Client: My target is a low affinity immunoglobulin epsilon Fc receptor-like protein from Ptychodera flava, possibly just one domain of it.

Target sequence: MKIVIILLSCALYSTANGAYLPATCQTGWIKFKESCYYGYVYPMYTYREAEEVCTGMHSTLVIINDAEENLFLKAYTRNQYHIWIGLNDIKVEGKFVWADGSPLKYRNWNVGQPDNGSNREDCAHLVFTAQGRWNDWPCSHRAGFVCEQKPRWQKNTL

Starting minibinder, 73 residues: QPRSPEEEAREAREALARLVAAFKEEDPLLARVLARFEGYPPDQIPFFIILLVELSDNPEAKRLLAEYLRRQQ

Computed backbone of the complex, before any changes:
């Protein structure tokens, strides 16, 4: 009876109070605020290739909403690499939008950036020599990348 | 003599709190980012402390980190 009551109350508490456990990230992803991040820092990927990797993991290239997120990403990527972020002007030249289509509100461009004097497609990246500020590059350049997805509420198991 | 997991967790949380306090006025953004790790599993907190302090030029934070690391020996 006591064992059954203990197991039942643990199961009921876990089920009934699942909303009290914070949403988590899958193995290999790092949680920060309300998002999960996965990074590959070596400069092996064009913007399009990096986008395809993120899509294959049910995610997007990272969307940076504030200075806290930008500092986290700088630290997470060891501030040593150029890193694609989910910001480009591919659809409309000169109009940068995030991977989810949202407009650019928080800005962290490096001095003199974006350098939009060209008619080419430009993609944004974190610049380690600019303390994690952003430059635009031709999307065909190679960089590392970070993917972002939302955490998932997990069911408790005993 | 090896420290218990509970002692390691307590020391990591204390180091985090001291670092947050040390940055609160000089670098409020960094203090807020460090504070976001307060609810993380204790074995992950030292990793983020080291990463974030390595990016700073704050001498007090580097001293606090060095003190913390000495305690881990």
């Amino acid at each position: 009876m006591k064992i059954v009551i203990i197991l039942l109350s643990c199961a009921l508490y876990s089920t009934a109070n699942g909303a009290y456990l914070p949403a988590t990230c899958q193995t290999g992803w790092i949680k920060f605020k309300e998002s999960c991040y996965y990074g590959y820092v070596y400069p092996m990927y064009t913007y399009r290739e990096a986008e395809e990797v993120c899509t294959g993991m049910h995610s997007t290239l990272v969307i940076i909403n504030d200075a806290e997120e930008n500092l986290f990403l700088k630290a997470y990527t060891r501030n040593q690499y150029h890193i694609w972020i989910g910001l480009n002007d591919i659809k409309v030249e000169g109009k940068f939008v995030w991977a989810d289509g949202s407009p650019l509100k928080y800005r962290n461009w490096n001095v003199g950036q974006p350098d939009n004097g060209s008619n080419r497609e430009d993609c944004a990246h974190l610049v380690f020599t600019a303390q994690g500020r952003w430059n635009d590059w031709p999307c065909s350049h190679r960089a590392g990348f970070v993917c972002e997805q939302k955490p998932r509420w997990q069911k408790n198991t005993l | 003599q090896p420290r218990s997991p509970e002692e390691e967790a307590r020391e990591a949380r204390e180091a985090l709190a001291r670092l947050v306090a040390a940055f609160k006025e000089e670098d409020p953004l960094l203090a807020r980012v460090l504070a976001r790790f307060e609810g993380y599993p204790p074995d992950q907190i030292p990793f983020f402390i080291i990463l974030l302090v390595e990016l700073s030029d704050n001498p007090e934070a580097k001293r606090l980190l060095a003190e913390y690391l000495r305690r881990q020996q």

Where does the binder sit?

Consultant: Its second and third helices cover a target helix bearing Glu68, Leu71, Phe72 and Ala75, and the neighbouring stretch from Ile30 to Lys33. All structures and outcomes here are computed predictions, not experimental measurements. Each mutant introduces substitutions into the best binder so far, the template.

Client: What about p.Leu30Lys with p.Arg36Lys? In helix 2, Leu30 touches target Leu71, while Arg36 lies against target Phe32 and Lys33 and forms a salt bridge with Glu68.

Consultant: The pair is predicted to be harmful. No reliable pose emerges, so contacts cannot tell us which lysine is responsible.

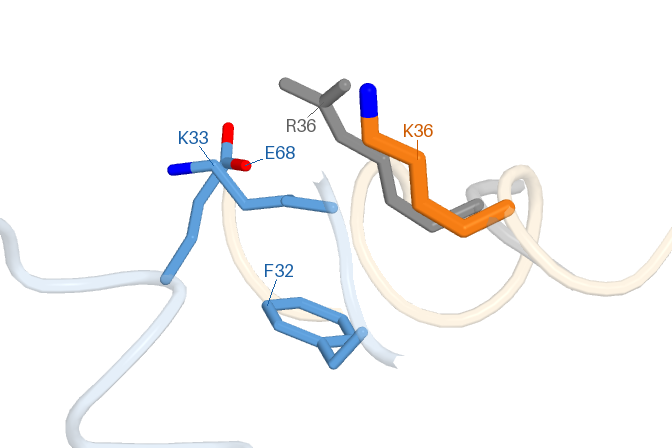
Binder p.Arg36Lys is overlaid on the template's pose near target Phe32, Lys33 and Glu68, with the old side chain gray, the new orange and target residues blue. Dashes in these pictures mark polar contacts in a single prediction; a bond that most other predictions lack is treated as absent in the text.

Client: And p.Arg36Ser alone, replacing that partner of target Glu68?

Consultant: It is predicted to be damaging, and the binder's placement becomes uncertain. Serine is probably too short to cover target Phe32 or reach Glu68.

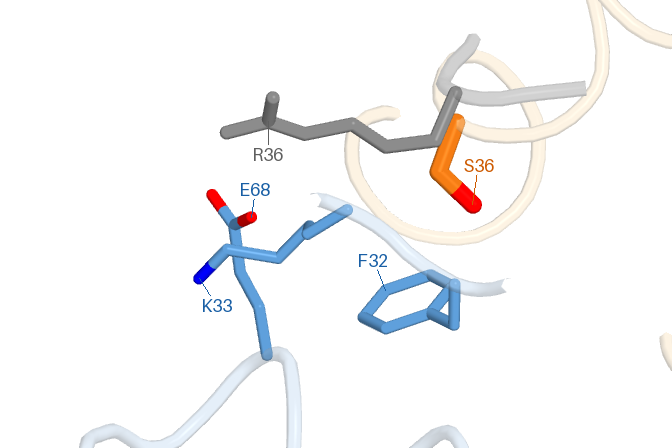
Binder p.Arg36Ser is overlaid near target Phe32, Lys33 and Glu68.

Client: Binder Arg32 also pairs with target Glu68. What if p.Arg32Pro accompanies p.Arg36Lys?

Consultant: The prediction is a harmful change, with no dependable pose. Proline may disrupt helix 2 as well as removing a salt bridge, but its effect is not isolated.

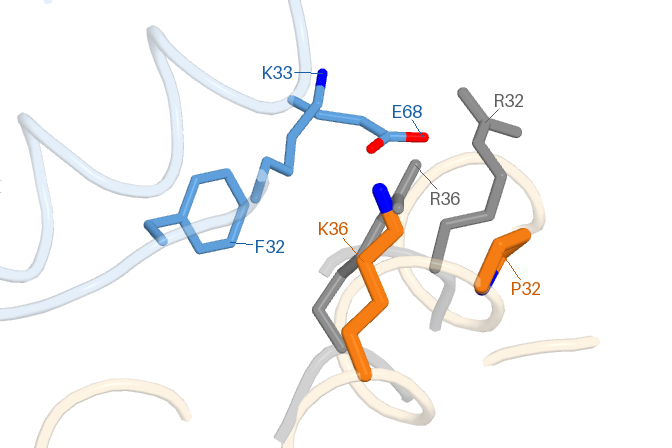
Binder p.Arg32Pro and p.Arg36Lys are overlaid near target Phe32, Lys33 and Glu68.

Client: How does p.Arg32His fare at that same salt bridge?

Consultant: This substitution is predicted to be harmful by itself. The complex is unresolved, but histidine, shorter and mostly neutral, is probably a poor partner for target Glu68.

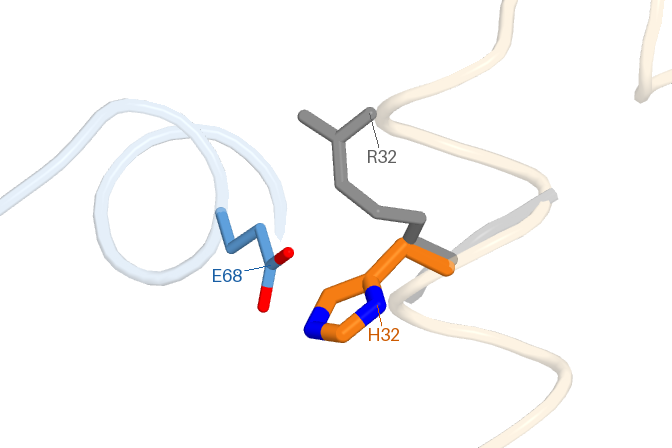
Binder p.Arg32His is overlaid near target Glu68.

Client: Consider p.Leu30Val, p.Arg36Lys and p.Phe37Tyr. Leu30 and Arg36 have their original contacts, and Phe37, also in helix 2, meets target Phe32 and Phe72.

Consultant: Together they are predicted to be damaging, leaving no trustworthy pose. A hydroxyl might suit that aromatic patch poorly, though any of the substitutions could be responsible.

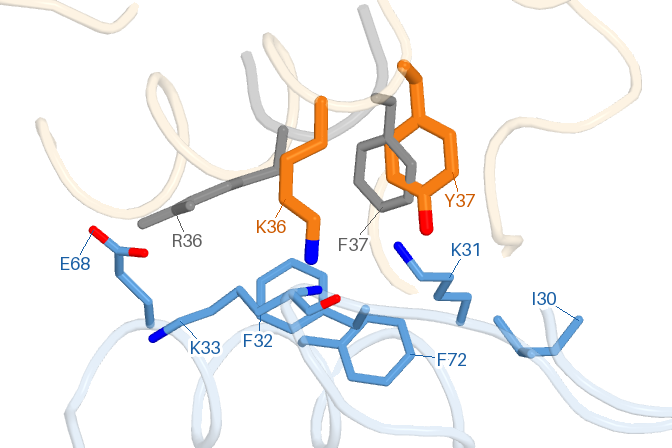
Binder p.Arg36Lys and p.Phe37Tyr are overlaid near target Phe32, Lys33, Glu68 and Phe72.

Client: What about p.Arg36His with p.Leu51Asn? Arg36 bridges to target Glu68, and Leu51, in helix 3, grazes target Ala75 and Arg78.

Consultant: This mutant is predicted to be highly advantageous and becomes the template. His36 stays against target Phe32 and Lys33 and hydrogen-bonds to Glu68. Asn51 hydrogen-bonds to the backbone of target Ala75, and binder Phe48 gains contact with target Tyr76. The backbone bond may anchor helix 3, and less positive charge beside target Lys33 might also help.

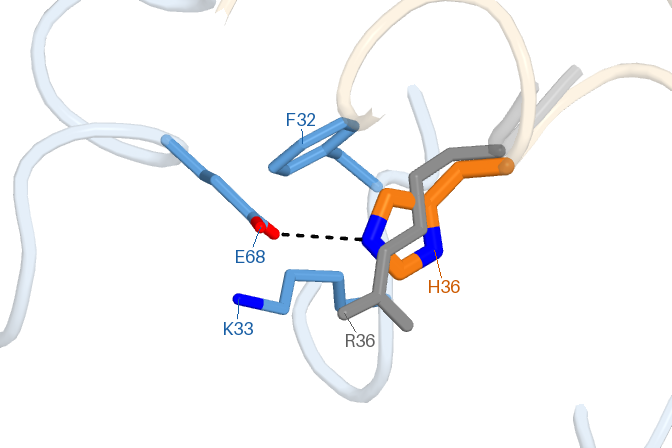
Binder p.Arg36His is shown with target Phe32, Lys33 and Glu68.

Client: Suppose p.Asn51Leu comes with p.Leu52Met. Asn51 has that backbone bond, and neighbouring Leu52 rests on target Leu71 and Ala75.

Consultant: That is predicted to be severely damaging, with no settled placement. Leucine's side chain cannot hydrogen-bond, a plausible cause, although Met52 may contribute.

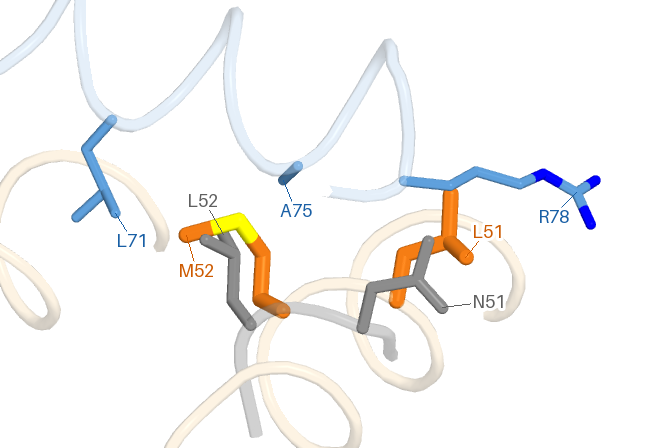
Binder p.Asn51Leu and p.Leu52Met appear with target Leu71, Ala75 and Arg78.

Client: And p.Tyr40Trp with p.Leu55Arg? Tyr40, in a loop, now only brushes target Lys31, Phe32 and Lys33, while Leu55, in helix 3, touches target Asn79.

Consultant: The combination is predicted to be harmful. Trp40 leans on target Lys31, but Arg55 finds no lasting partner. Lost packing at binder position 55 may outweigh the loop's new contact.

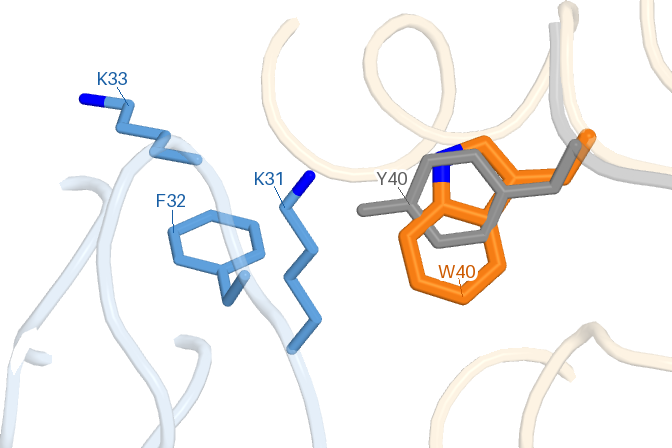
Binder p.Tyr40Trp is shown with target Lys31, Phe32 and Lys33.

Client: What does p.Asn51Phe do alone, where asparagine bonds to target Ala75?

Consultant: It is predicted to be very harmful, and no convincing pose remains. Phenylalanine adds bulk and has no side-chain donor, suggesting that this spot needs a compact hydrogen-bonding group.

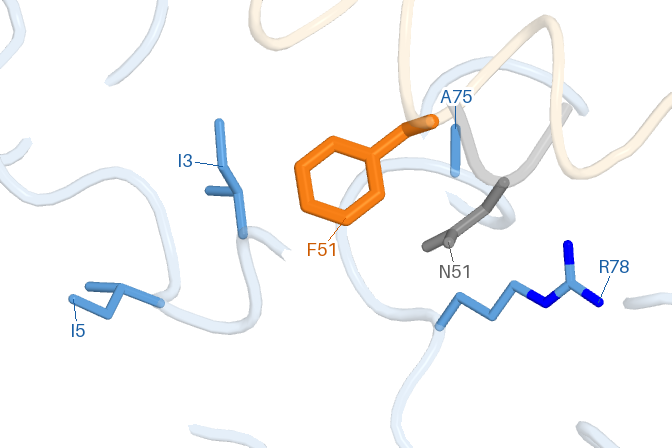
Binder p.Asn51Phe appears with target Ile3, Ile5, Ala75 and Arg78.

Client: Take p.Phe37Leu, p.Tyr40Asn and p.Leu55Met. In the template, Phe37 touches target Phe32, Tyr40 skims target Lys31 to Lys33, and Leu55 meets target Asn79.

Consultant: These are predicted to be very helpful, and all enter the template. Leu37 contacts target Phe72, Asn40 touches target Lys31 and hydrogen-bonds to its backbone, and Met55 lies across target Lys74 and Ala75. A small amide and a flexible nonpolar chain may secure the site's edges, but the credit cannot be divided.

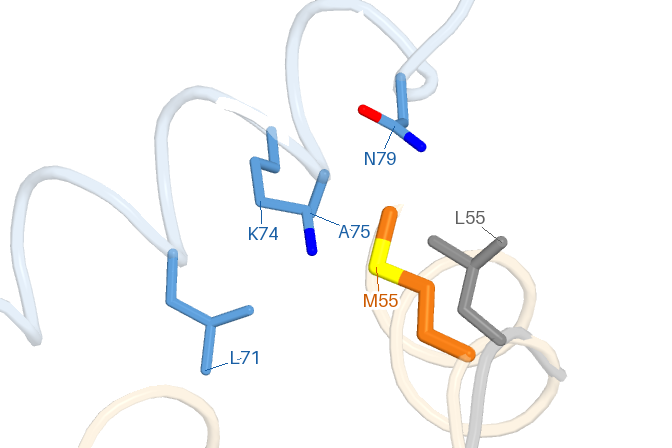
Binder p.Leu55Met is shown with target Leu71, Lys74, Ala75 and Asn79.

Client: What about p.Asn40His with p.Asn51Val? Those asparagines bond to the target backbone at Lys31 and Ala75, respectively.

Consultant: A severely damaging effect is predicted, and the binder cannot be placed reliably. Valine cannot supply the bond and histidine has a different geometry, so both anchors may be lost.

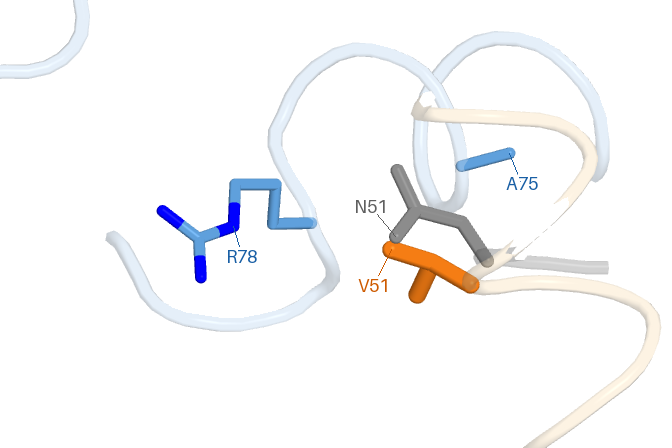
Binder p.Asn51Val is overlaid near target Ala75 and Arg78.

Client: And p.Leu30Ile, where the binder's leucine rests on target Leu71?

Consultant: It is predicted to be helpful and is carried forward. Binder Ile30 only grazes target Leu71, while binder Met55 now reaches that residue. Local repacking may be the reason, though the contacts do not clearly explain the gain.

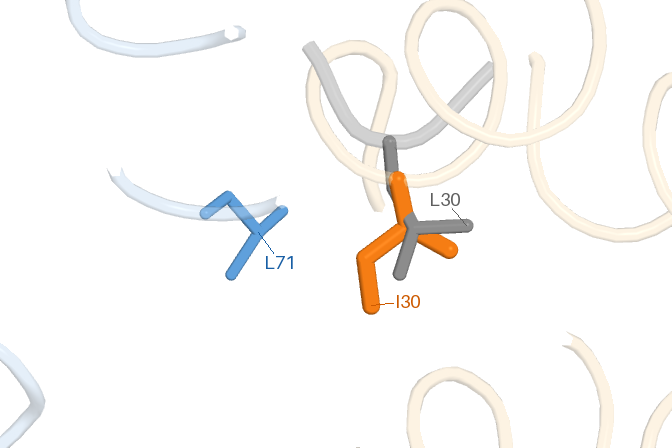
Binder p.Leu30Ile appears beside target Leu71.

Client: Binder Val33, in helix 2, sits among target Phe32, Glu68, Leu71 and Phe72. How does p.Val33Met fare?

Consultant: It is predicted to be highly damaging. Methionine touches the same residues, but the pose shifts and binder Met55 loses target Leu71. The longer chain probably cannot fit this central space without displacing the binder.

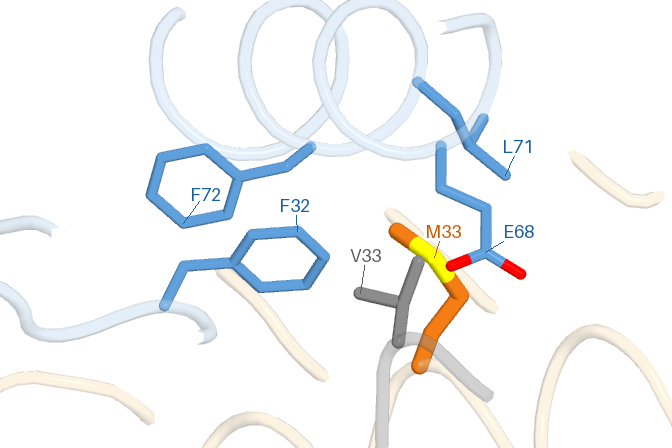
Binder p.Val33Met is shown with target Phe32, Glu68, Leu71 and Phe72, the old binder overlaid on the new pose.

Client: Consider p.His36Asp with p.Leu37Met. His36 currently lies against target Phe32 and Lys33, and Leu37 against target Phe72.

Consultant: This mutant is predicted to be very harmful. Asp36 keeps only target Lys33, and Met37 has no stable contact. Binder Val33 also loses target Phe72, and binder Asn40 releases target Lys31. Repulsion between aspartate and target Glu68 could contribute, alongside poorer packing.

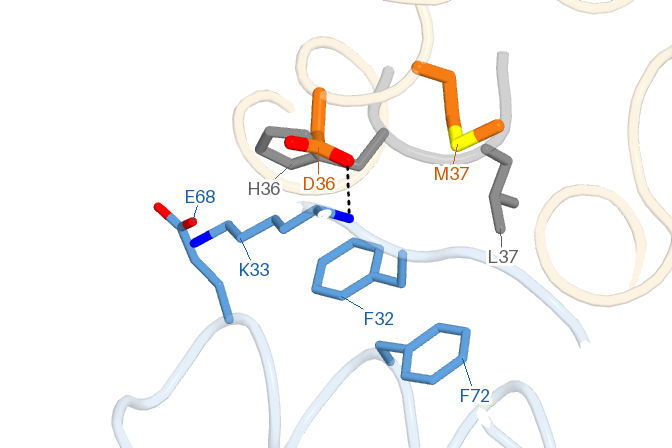
Binder p.His36Asp and p.Leu37Met appear with target Phe32, Lys33, Glu68 and Phe72.

Client: What if p.His36Arg restores the original residue against target Phe32 and Lys33?

Consultant: That is predicted to be tolerated, with essentially no change, so the template keeps histidine. Arginine retains the packing and regains the salt bridge to target Glu68, perhaps offset by the like charge of target Lys33. Binder Ile30 also gains contact with target Leu71. The tie suggests that Asn51 drove the earlier gain it shared with His36, although the background differs.

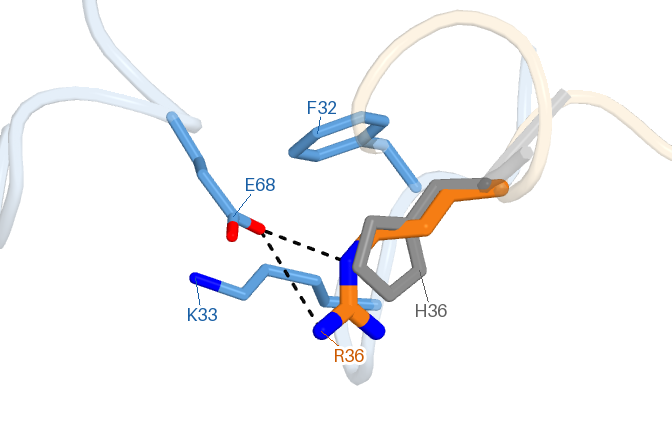
Binder p.His36Arg is shown with target Phe32, Lys33 and Glu68.

Client: And p.Val33Leu with p.Phe48Asp? Val33 fills that central space, while Phe48, in helix 3, covers target Ile30, Phe72, Ala75 and Tyr76.

Consultant: The pair is predicted to be severely damaging, with no credible pose. Burying a charge on a nonpolar patch is probably costly, and leucine may crowd the centre, but neither effect is isolated.

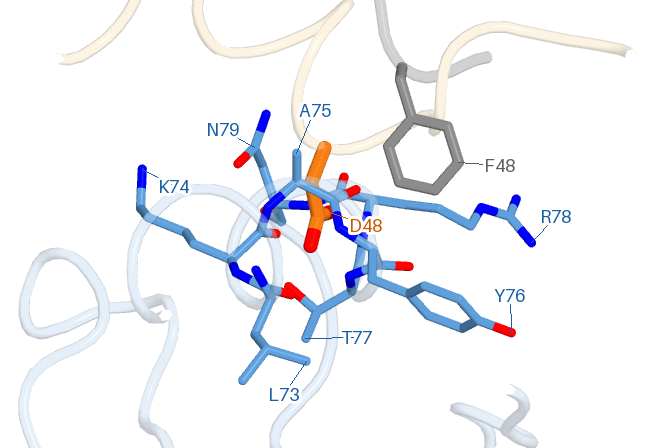
Binder p.Phe48Asp is overlaid near target Leu73 through Asn79.

Client: What about p.Leu37Phe with p.Ile49Met? Leu37 touches target Phe72, whereas Ile49, in helix 3, has no consistent target contact.

Consultant: They are predicted to be advantageous, and both join the template. Phe37 spans target Phe32 and Phe72, while Met49 still lacks a steady partner. Binder Asn40, Asn51 and Met55 lose packing against target Lys31, Arg78 and Leu71, respectively. Broader aromatic contact may outweigh those losses, though Met49 could act indirectly.

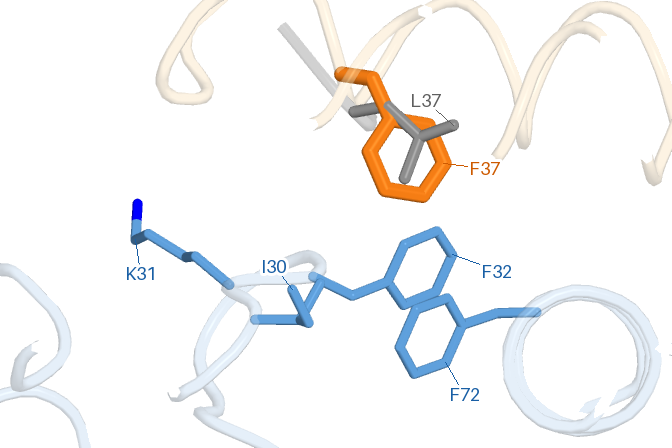
Binder p.Leu37Phe appears with target Ile30, Lys31, Phe32 and Phe72.

Client: Suppose p.Gln44Val accompanies p.Phe48Leu. Gln44, in helix 3, touches target Ile30, and Phe48 still covers its nonpolar patch.

Consultant: The change is predicted to be harmful. Both new residues touch target Ile30, but Leu48 misses target Phe72, Ala75 and Tyr76. Binder His36 loses a hydrogen bond to target Glu68, and binder Phe47 loses target Arg78, although binder Asn40 and Met55 gain packing on target Lys31 and Asn79. Leucine is probably too small to replace the ring, but Val44 may share the blame.

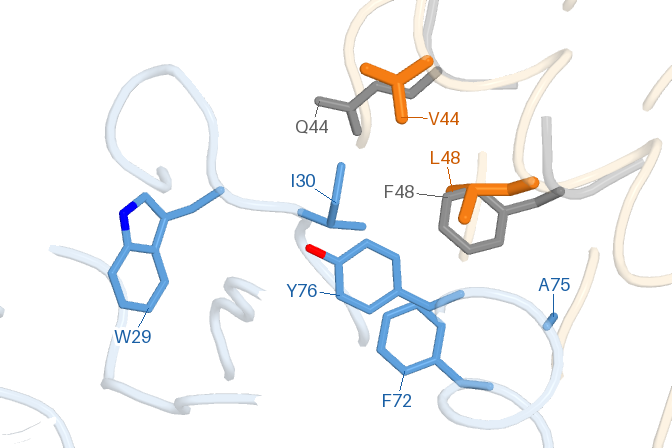
Binder p.Gln44Val and p.Phe48Leu are shown with target Ile30, Phe72, Ala75 and Tyr76.

Client: Which design comes out best overall?

Consultant: The template carrying p.Leu30Ile, p.Arg36His, p.Tyr40Asn, p.Ile49Met, p.Leu51Asn and p.Leu55Met. Together these are predicted to be highly advantageous over the start, with a confidently modelled interface.

Its sequence: QPRSPEEEAREAREALARLVAAFKEEDPLIARVLAHFEGNPPDQIPFFMINLVEMSDNPEAKRLLAEYLRRQQ

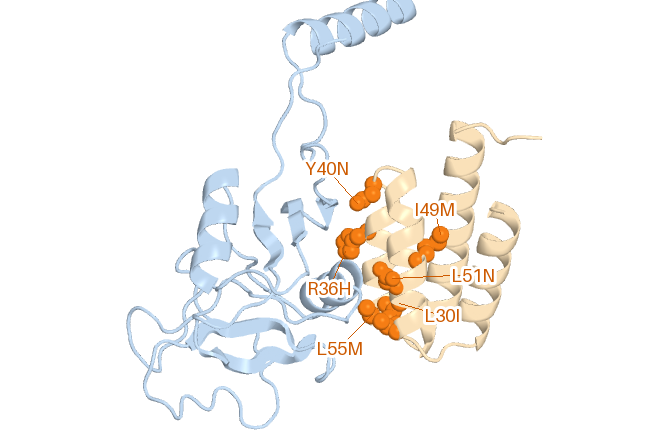
The whole final complex shows the target in pale blue, the binder in pale orange and side chains differing from the start as orange spheres.

Client: So what does this target want from a binder?

Consultant: The predictions favor a closely fitted nonpolar centre: compact valine at binder position 33, and phenylalanines at 37 and 48 against the target's aromatic residues. Binder Leu29, Leu52 and Met55 extend the packing along the target helix.

Around that centre, they favor asparagine at binder position 51, and less certainly at 40, bonding to the target backbone. Target Glu68 is best met by binder Arg32, with histidine or arginine at 36.

On the binder, they argue against histidine at 32, methionine at 33, serine at 36 and phenylalanine at 51. Combined substitutions also cast doubt on proline in helix 2, lysine at 36, aspartate at 36 or 48, leucine at 48, other nonpolar residues at 51 and arginine at 55.